The target is a winged-helix domain-containing protein from Halobacteria, or possibly one domain of it: MSEIDDVILEYFFDTGRKHDFQTVLPPKTIWYNLTNVLEVIDRSPATVRRRMQKLDEMGLLEQLETTGTYYRITEKGVRYVEGDLTREELSEPSD

The starting design is a 68-residue minibinder: NIIIEILVKKIQIVNNMIIKLLEEIKEEEESEDPDEEFIRRKEEMVEILEKIMMKLLELYFEERRNSQ

In silico complex, binder last:
Amino acid sequence: MSEIDDVILEYFFDTGRKHDFQTVLPPKTIWYNLTNVLEVIDRSPATVRRRMQKLDEMGLLEQLETTGTYYRITEKGVRYVEGDLTREELSEPSD
Amino acid sequence: NIIIEILVKKIQIVNNMIIKLLEEIKEEEESEDPDEEFIRRKEEMVEILEKIMMKLLELYFEERRNSQ
Repeated sequence: MSEIDDVILEYFFDTGRKHDFQTVLPPKTIWYNLTNVLEVIDRSPATVRRRMQKLDEMGLLEQLETTGTYYRITEKGVRYVEGDLTREELSEPSD
Repeated sequence: NIIIEILVKKIQIVNNMIIKLLEEIKEEEESEDPDEEFIRRKEEMVEILEKIMMKLLELYFEERRNSQ
């Protein structure tokens, strides 16, 4: 997990799950807001897209089975942001 | 803060509209003989809603900053 990964997950949590729903956002929206509105990152759009793909592989975000590239935070991702996920659970593949 | 509550409700509504449109587009794309005009019109609606969503998110964070 990198510093930008935490910021991405916190953005999804803050905009939706904190209010009892799940925002569905594409990488371009995430990059724009973190860079220009919140000014908390200085990374390229491609970097943000790659990290979101990685977070999906880790089960912390999930890509919708719709057209386009849209993500939402998972329950595992919520537990991570809330500090309820252990290191073992974070990297644990299920048998 | 009533302004934040209103913004959150608008964000949720726009979010649900985008999800529904994306599902409709995928269903048509997977059909036997997809109607390209139907898809194009829905994609245009998604683009408009995405711009609205970006503005709502900007206002949400601006309001949170101003209320601290």

Two binder helices cover the site. The first lies mainly along two target loops, one carrying Phe21 to Val24 and the other Glu65 to Tyr70. The second mostly meets the target's helices, around Tyr11, Asp14, Thr15, His19, Tyr32, Val37 and Leu38.

All structures and outcomes here are inferred from a model's predictions, and none is measured. Each step modifies the best design so far, called the baseline, and every substitution is in the binder.

What happens on changing asparagine 15 to glycine, glutamate 50 to leucine and leucine 57 to methionine? The result is a large predicted loss. In the baseline, Asn15 on the first helix hydrogen-bonds to the target backbone at Gln22 and Val24. On the second helix, Glu50 bonds to target Tyr70 and Leu57 rests against target Thr15. The model cannot place the variant reliably, so the contacts do not reveal which substitution is responsible.

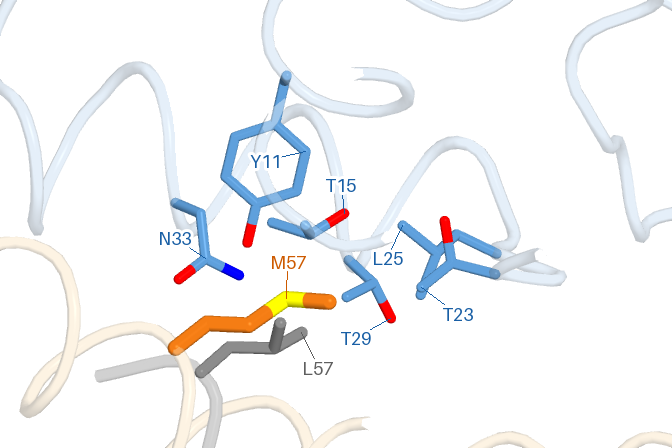
Leucine 57 to methionine, with the old side chain gray, the new one orange, and target residues including Thr15 and Leu25 blue. Throughout, dashed lines are the polar contacts of just the one model drawn; a bond that most other predictions lack is treated as absent in the text.

How does the design fare with lysine 26 to methionine, glutamate 50 to histidine and leucine 57 to phenylalanine? It ranks far lower, with no dependable bound arrangement. Methionine lacks the amino group with which Lys26, on the first helix, can bond to the backbone of target Glu65, and phenylalanine may crowd target Thr15. Neither explanation is tested separately.

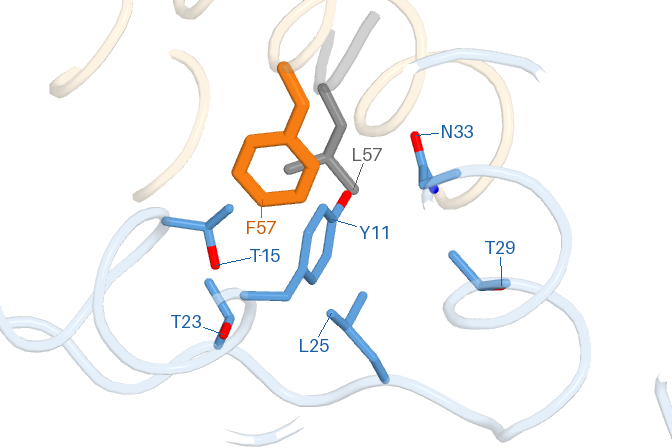
Leucine 57 to phenylalanine, near target Tyr11, Thr15 and Leu25.

What about arginine 64 to glutamine, near the end of the second helix? This is predicted to be neutral, and the baseline stays. Arg64 forms a salt bridge with target Asp14 but also sits near the positive charge of target Lys18, which glutamine merely grazes. Losing an attraction and a repulsion together may leave the balance unchanged.

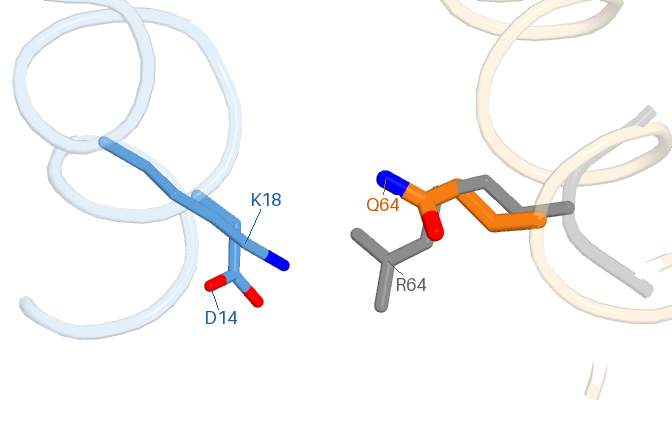
Arginine 64 to glutamine, with target Asp14 and Lys18.

What does glutamate 50 to leucine do alone? The ranking hardly moves, so glutamate remains. Leucine gives up the hydrogen bond to target Tyr70 but lies against both that ring and target Pro26, perhaps a fair exchange. This substitution by itself therefore does not account for the loss in the first step.

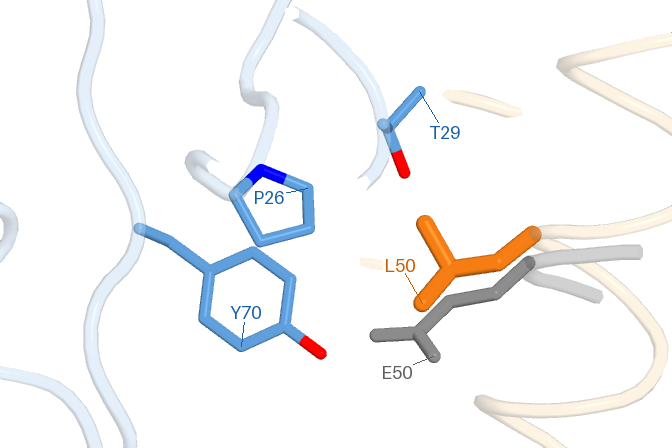
Glutamate 50 to leucine, among target Pro26, Thr29 and Tyr70.

Does valine 8 to leucine, early in the first helix, make a difference? The model sees essentially none, and valine stays. Either side chain leans on target His19, so the extra carbon finds no new partner. Binder Asn15 loses its bond to the backbone of target Gln22 at no apparent net cost.

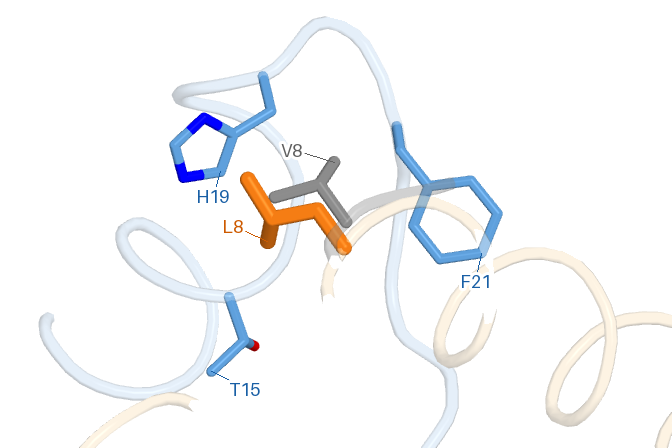
Valine 8 to leucine, beside target Thr15, His19 and Phe21.

What follows from asparagine 15 to aspartate, leucine 22 to phenylalanine and lysine 26 to glutamate, all on the first helix? By the model, this design is much less likely to bind, and its position on the target is uncertain. Aspartate cannot donate hydrogen bonds as asparagine does, glutamate reverses the charge beside target Glu65, and phenylalanine adds bulk where Leu22 meets target Thr66 and Tyr70. Any of these could contribute.

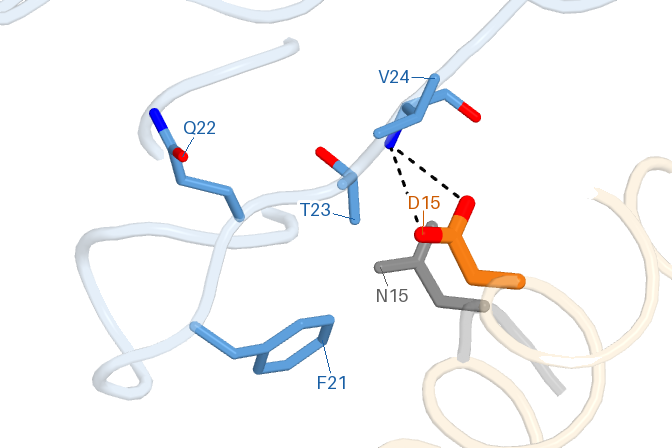
Asparagine 15 to aspartate, along the target loop from Phe21 to Val24.

How does phenylalanine 61 to tryptophan, on the second helix, compare? It brings a predicted gain and becomes the baseline. Phenylalanine touches target Tyr11, Thr15 and Leu38, and tryptophan keeps these while reaching Asp14 and Val37. The larger ring probably fills this patch between target helices more fully. Contacts also shift on the first helix, where Asn15 now lies against target Phe21 and Val24 and loses its bond to Gln22.

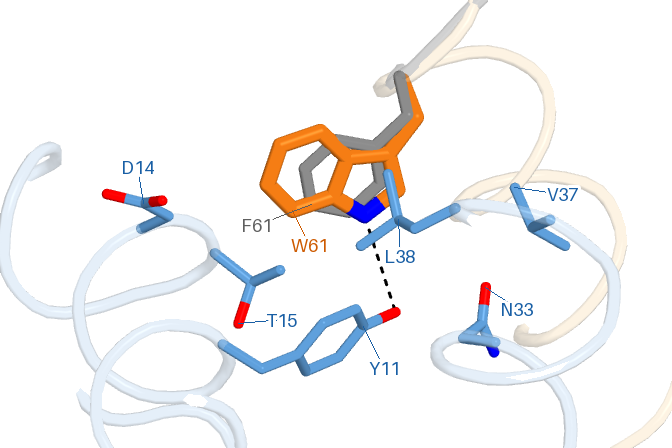
Phenylalanine 61 to tryptophan, amid target Tyr11, Asp14, Thr15, Val37 and Leu38.

And next door, tyrosine 60 to histidine? The substitution is predicted to be strongly deleterious. Tyr60 hydrogen-bonds to the backbone of target Asp14 and to target His19, against which it also rests. Histidine only brushes these residues, apparently too short to reach where the tyrosine hydroxyl does.

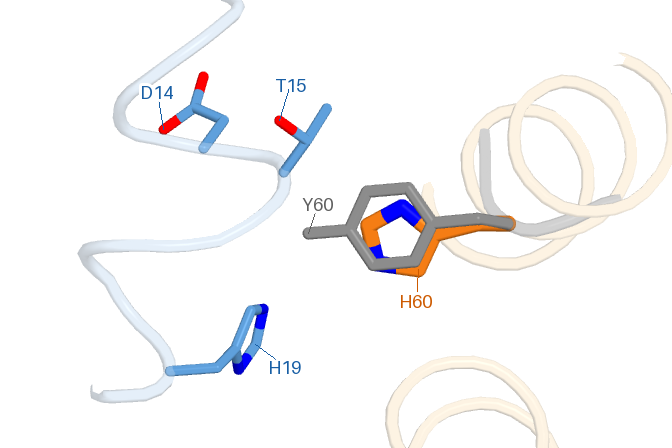
Tyrosine 60 to histidine, facing target Asp14, Thr15 and His19.

What comes of reversing a charge, with glutamate 50 to arginine? The design ranks about level with the baseline, which is retained. Arginine leaves target Tyr70, lies along target Pro26 and Lys28, and hydrogen-bonds to target Thr29. These new contacts may offset both the lost bond and the nearby positive charge of Lys28.

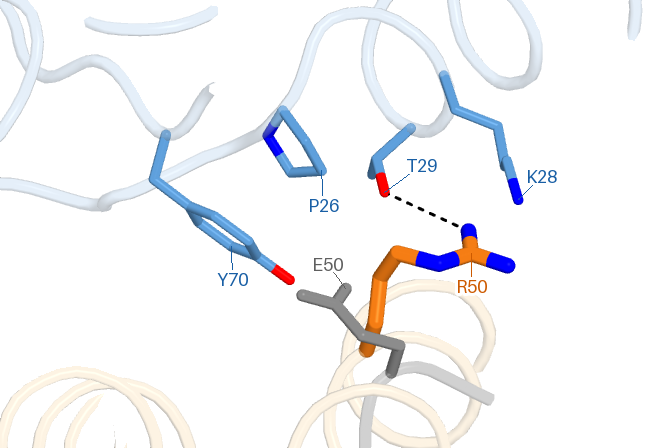
Glutamate 50 to arginine, with target Pro26, Lys28, Thr29 and Tyr70.

What is the effect of asparagine 15 to lysine? The variant is predicted to bind far more weakly. The baseline's asparagine fits against target Phe21 and Val24 and bonds to the Val24 backbone, whereas lysine yields no trustworthy complex. Since nothing else is changed, this step suggests that a long, charged side chain is a poor substitute for a compact amide beside this loop.

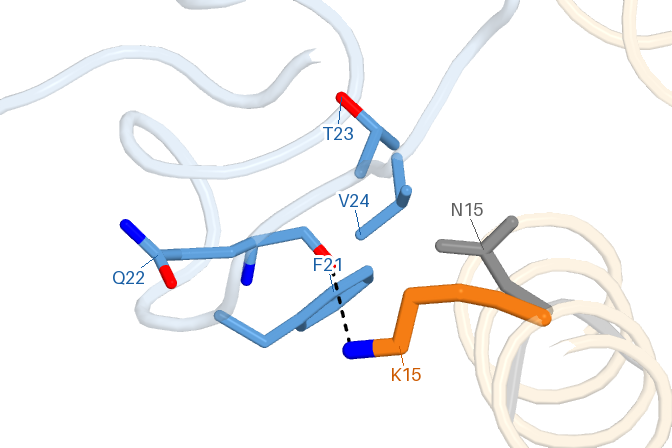
Asparagine 15 to lysine, beside target Phe21, Gln22, Thr23 and Val24.

Where do glutamine 12 to isoleucine, asparagine 15 to tryptophan and leucine 57 to histidine leave the design? It ranks far below the baseline, and the model settles on no convincing placement. The substitutions alter both the contact of Gln12 with target Phe21 and that of Leu57 with target Thr15. Replacing Asn15 is a plausible cause given the previous step, though it is not isolated here.

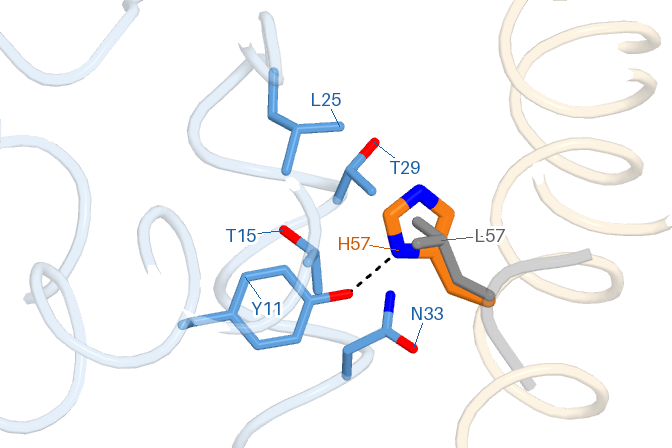
Leucine 57 to histidine, near target Thr15, Leu25 and Thr29.

How about isoleucine 19 to arginine, midway along the first helix? A large predicted loss follows. Ile19 nestles against target Val24 and Leu64, hydrophobic residues from the two loops, while arginine finds no lasting partner. That patch presumably offers a charged group nothing to make up for leaving water.

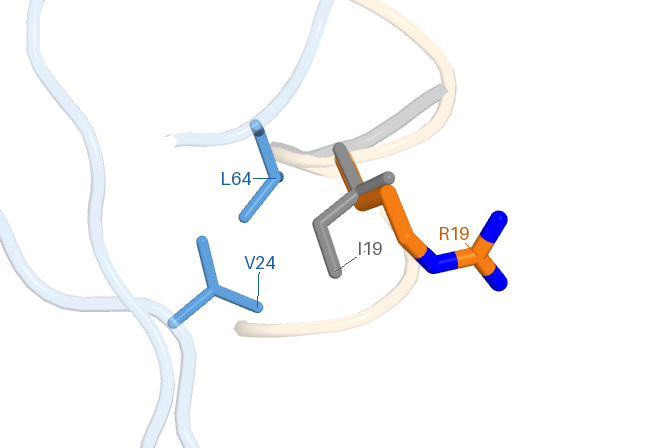
Isoleucine 19 to arginine, with target Val24 and Leu64.

What if the step combines isoleucine 19 to threonine, leucine 22 to tyrosine and lysine 26 to asparagine? Binding is predicted to be weaker. Thr19 loses target Leu64 and scarcely reaches Val24, while Tyr22 keeps target Thr67 and Tyr70 but loses Thr66. Asn26 bonds to the target backbone at Thr66 instead of Glu65. Thinner hydrophobic contact is one reasonable reading, although the three effects cannot be separated.

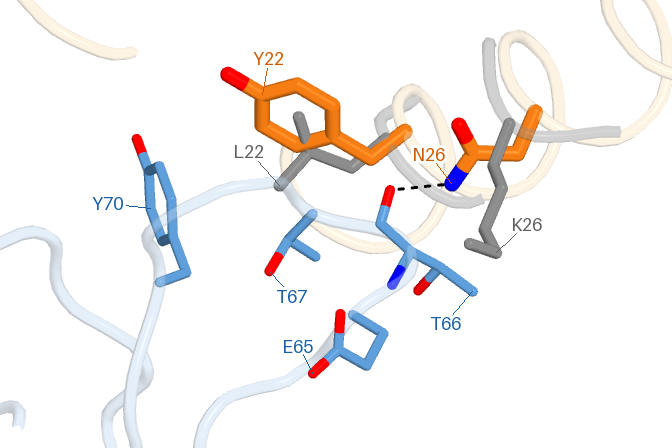
Leucine 22 to tyrosine and lysine 26 to asparagine, by target Glu65, Thr66, Thr67 and Tyr70.

Does glutamate 29 to glutamine, late in the first helix, shift the ranking? Not appreciably, and it is not carried forward. Both side chains only skim target Thr67, so the charge seems to matter little at this edge of the site.

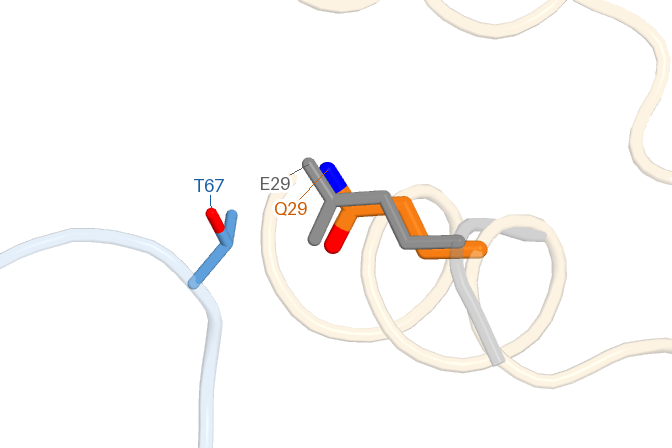
Glutamate 29 to glutamine, next to target Thr67.

What does the model make of glutamate 58 to methionine, on the second helix? It predicts a neutral effect, leaving the baseline in place. Glu58 hydrogen-bonds to target Tyr32 and touches Val37, whereas methionine makes only glancing contact with target Asn33 and Val37. The bond appears dispensable, perhaps because water can satisfy the same groups.

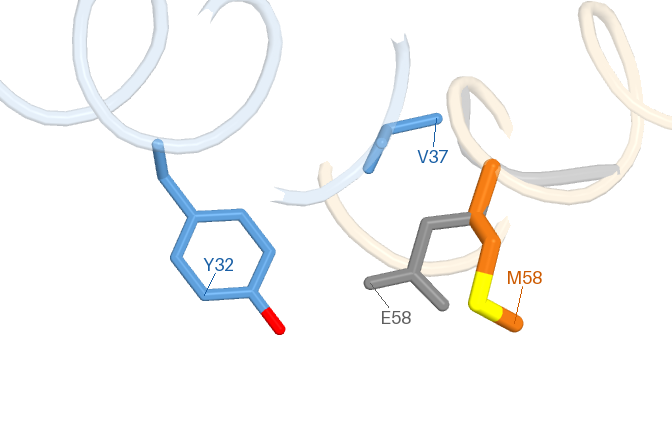
Glutamate 58 to methionine, near target Tyr32 and Val37.

How does asparagine 15 to isoleucine turn out? This design ranks lower. Isoleucine sits against target Phe21, Thr23 and Val24, but its side chain cannot form the hydrogen bond to the Val24 backbone. Nonpolar contact seems not to replace that bond, although the predicted loss is smaller than with lysine.

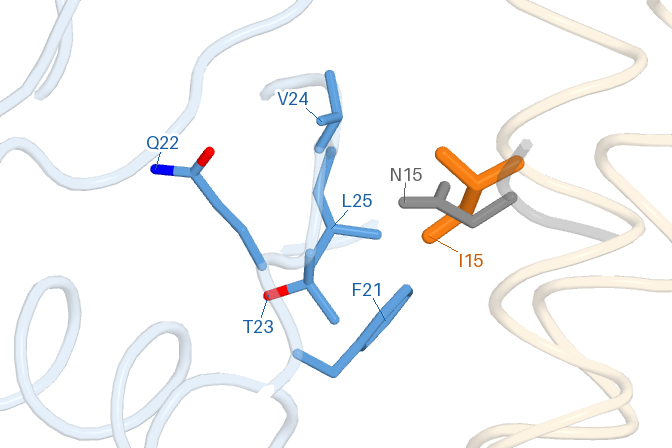
Asparagine 15 to isoleucine, along the target loop from Phe21 to Leu25.

What happens with methionine 54 to glutamine, on the second helix? The substitution is predicted to be beneficial and joins Trp61 in the baseline. Methionine contacts target Thr29 and Tyr32. Glutamine keeps the Tyr32 contact and adds a hydrogen bond to target Asn33, so an amide of similar length probably suits this partly polar surface. The gain comes even though binder Glu58 loses its bond to target Tyr32.

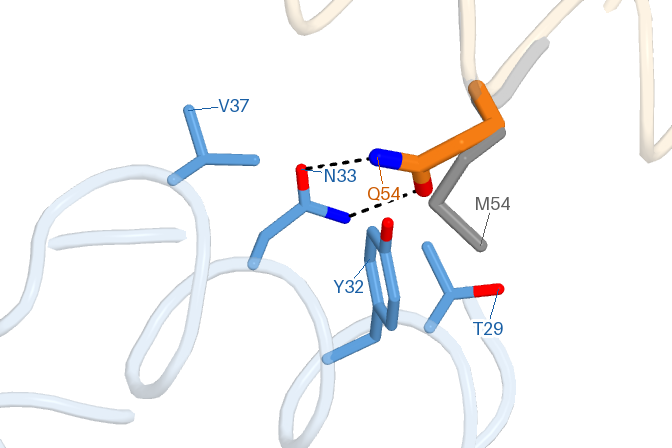
Methionine 54 to glutamine, among target Thr29, Tyr32, Asn33 and Val37.

What results from isoleucine 11 to methionine, glutamine 12 to lysine and glutamate 36 to leucine? The design is predicted to bind more tightly, and all three enter the baseline. On the first helix, Ile11 hardly reaches target Thr23, while Met11 settles against target Thr15 and Phe21. Lys12 preserves glutamine's contact with Phe21 and adds a bond to the backbone of target His19. Position 36, on the second helix, has no stable target contact before or after. The contacts point toward positions 11 and 12, but no single substitution can be credited.

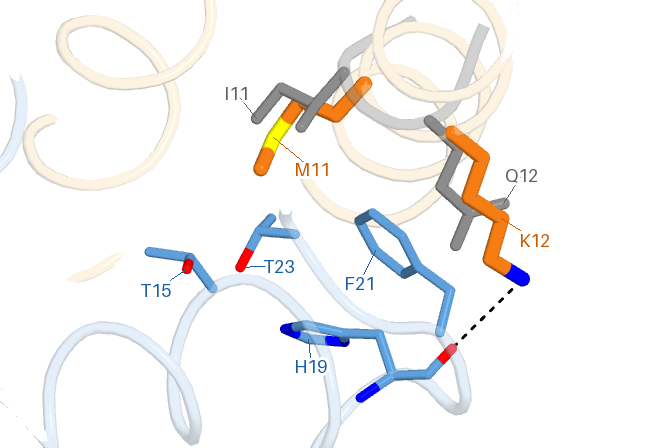
Isoleucine 11 to methionine and glutamine 12 to lysine, with target Thr15, His19, Phe21 and Thr23.

And what of asparagine 15 to arginine, leucine 22 to valine and glutamate 50 to threonine? Together they produce a large predicted loss. Arg15 keeps a backbone bond to target Gln22 but loses the one to Val24. The shorter Val22 gives up target Thr66, Thr67 and Tyr70 and just grazes Leu64. Thr50 still bonds to target Tyr70, which makes the other two substitutions likelier causes, without proving either.

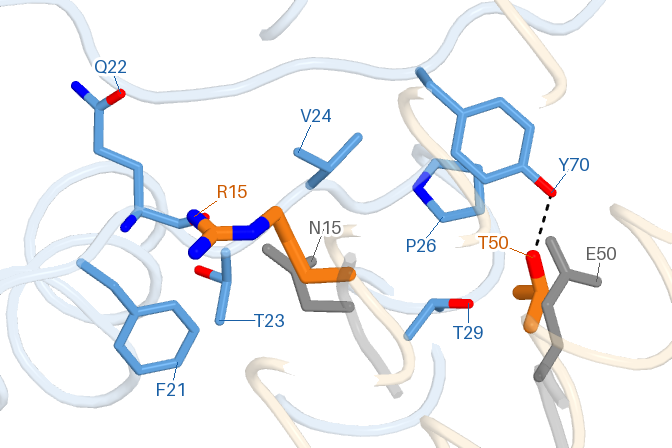
Asparagine 15 to arginine and glutamate 50 to threonine, with target residues including Gln22, Val24, Pro26 and Tyr70.

The best design overall carries Met11, Lys12, Leu36, Gln54 and Trp61, ranks far higher than the start, and has a confidently predicted interface: NIIIEILVKKMKIVNNMIIKLLEEIKEEEESEDPDLEFIRRKEEMVEILEKIMQKLLELYWEERRNSQ

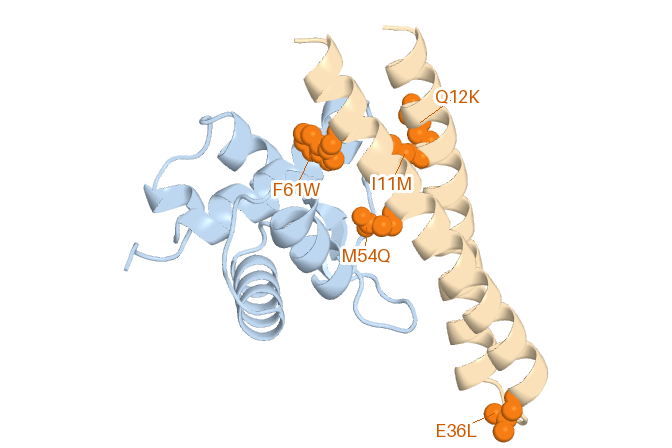
The whole final complex, with the target pale blue, the binder pale orange, and side chains that differ from the start as orange spheres.

On the binder's first helix, the predictions favor asparagine at 15, a small amide that bonds to the target's loop backbone, and a hydrophobic side chain such as isoleucine at 19, against target Val24. Leucine at 22, methionine at 11 and lysine at 12 also appear suitable, though that evidence comes only from combined substitutions.

On the second helix, they favor tyrosine at 60 to link target Asp14 and His19, a large aromatic ring at 61 against target Tyr11, Thr15 and Leu38, and glutamine at 54 to reach target Asn33. Leucine is the cautious choice at 57, which is never varied alone. Binder positions 8, 29, 50, 58 and 64 tolerate the single substitutions tried, with no clear predicted gain. By the model, the main things to avoid are replacing the binder's Asn15, putting a long charged side chain at 19, and shortening Tyr60 so that its hydrogen bonds fall out of reach.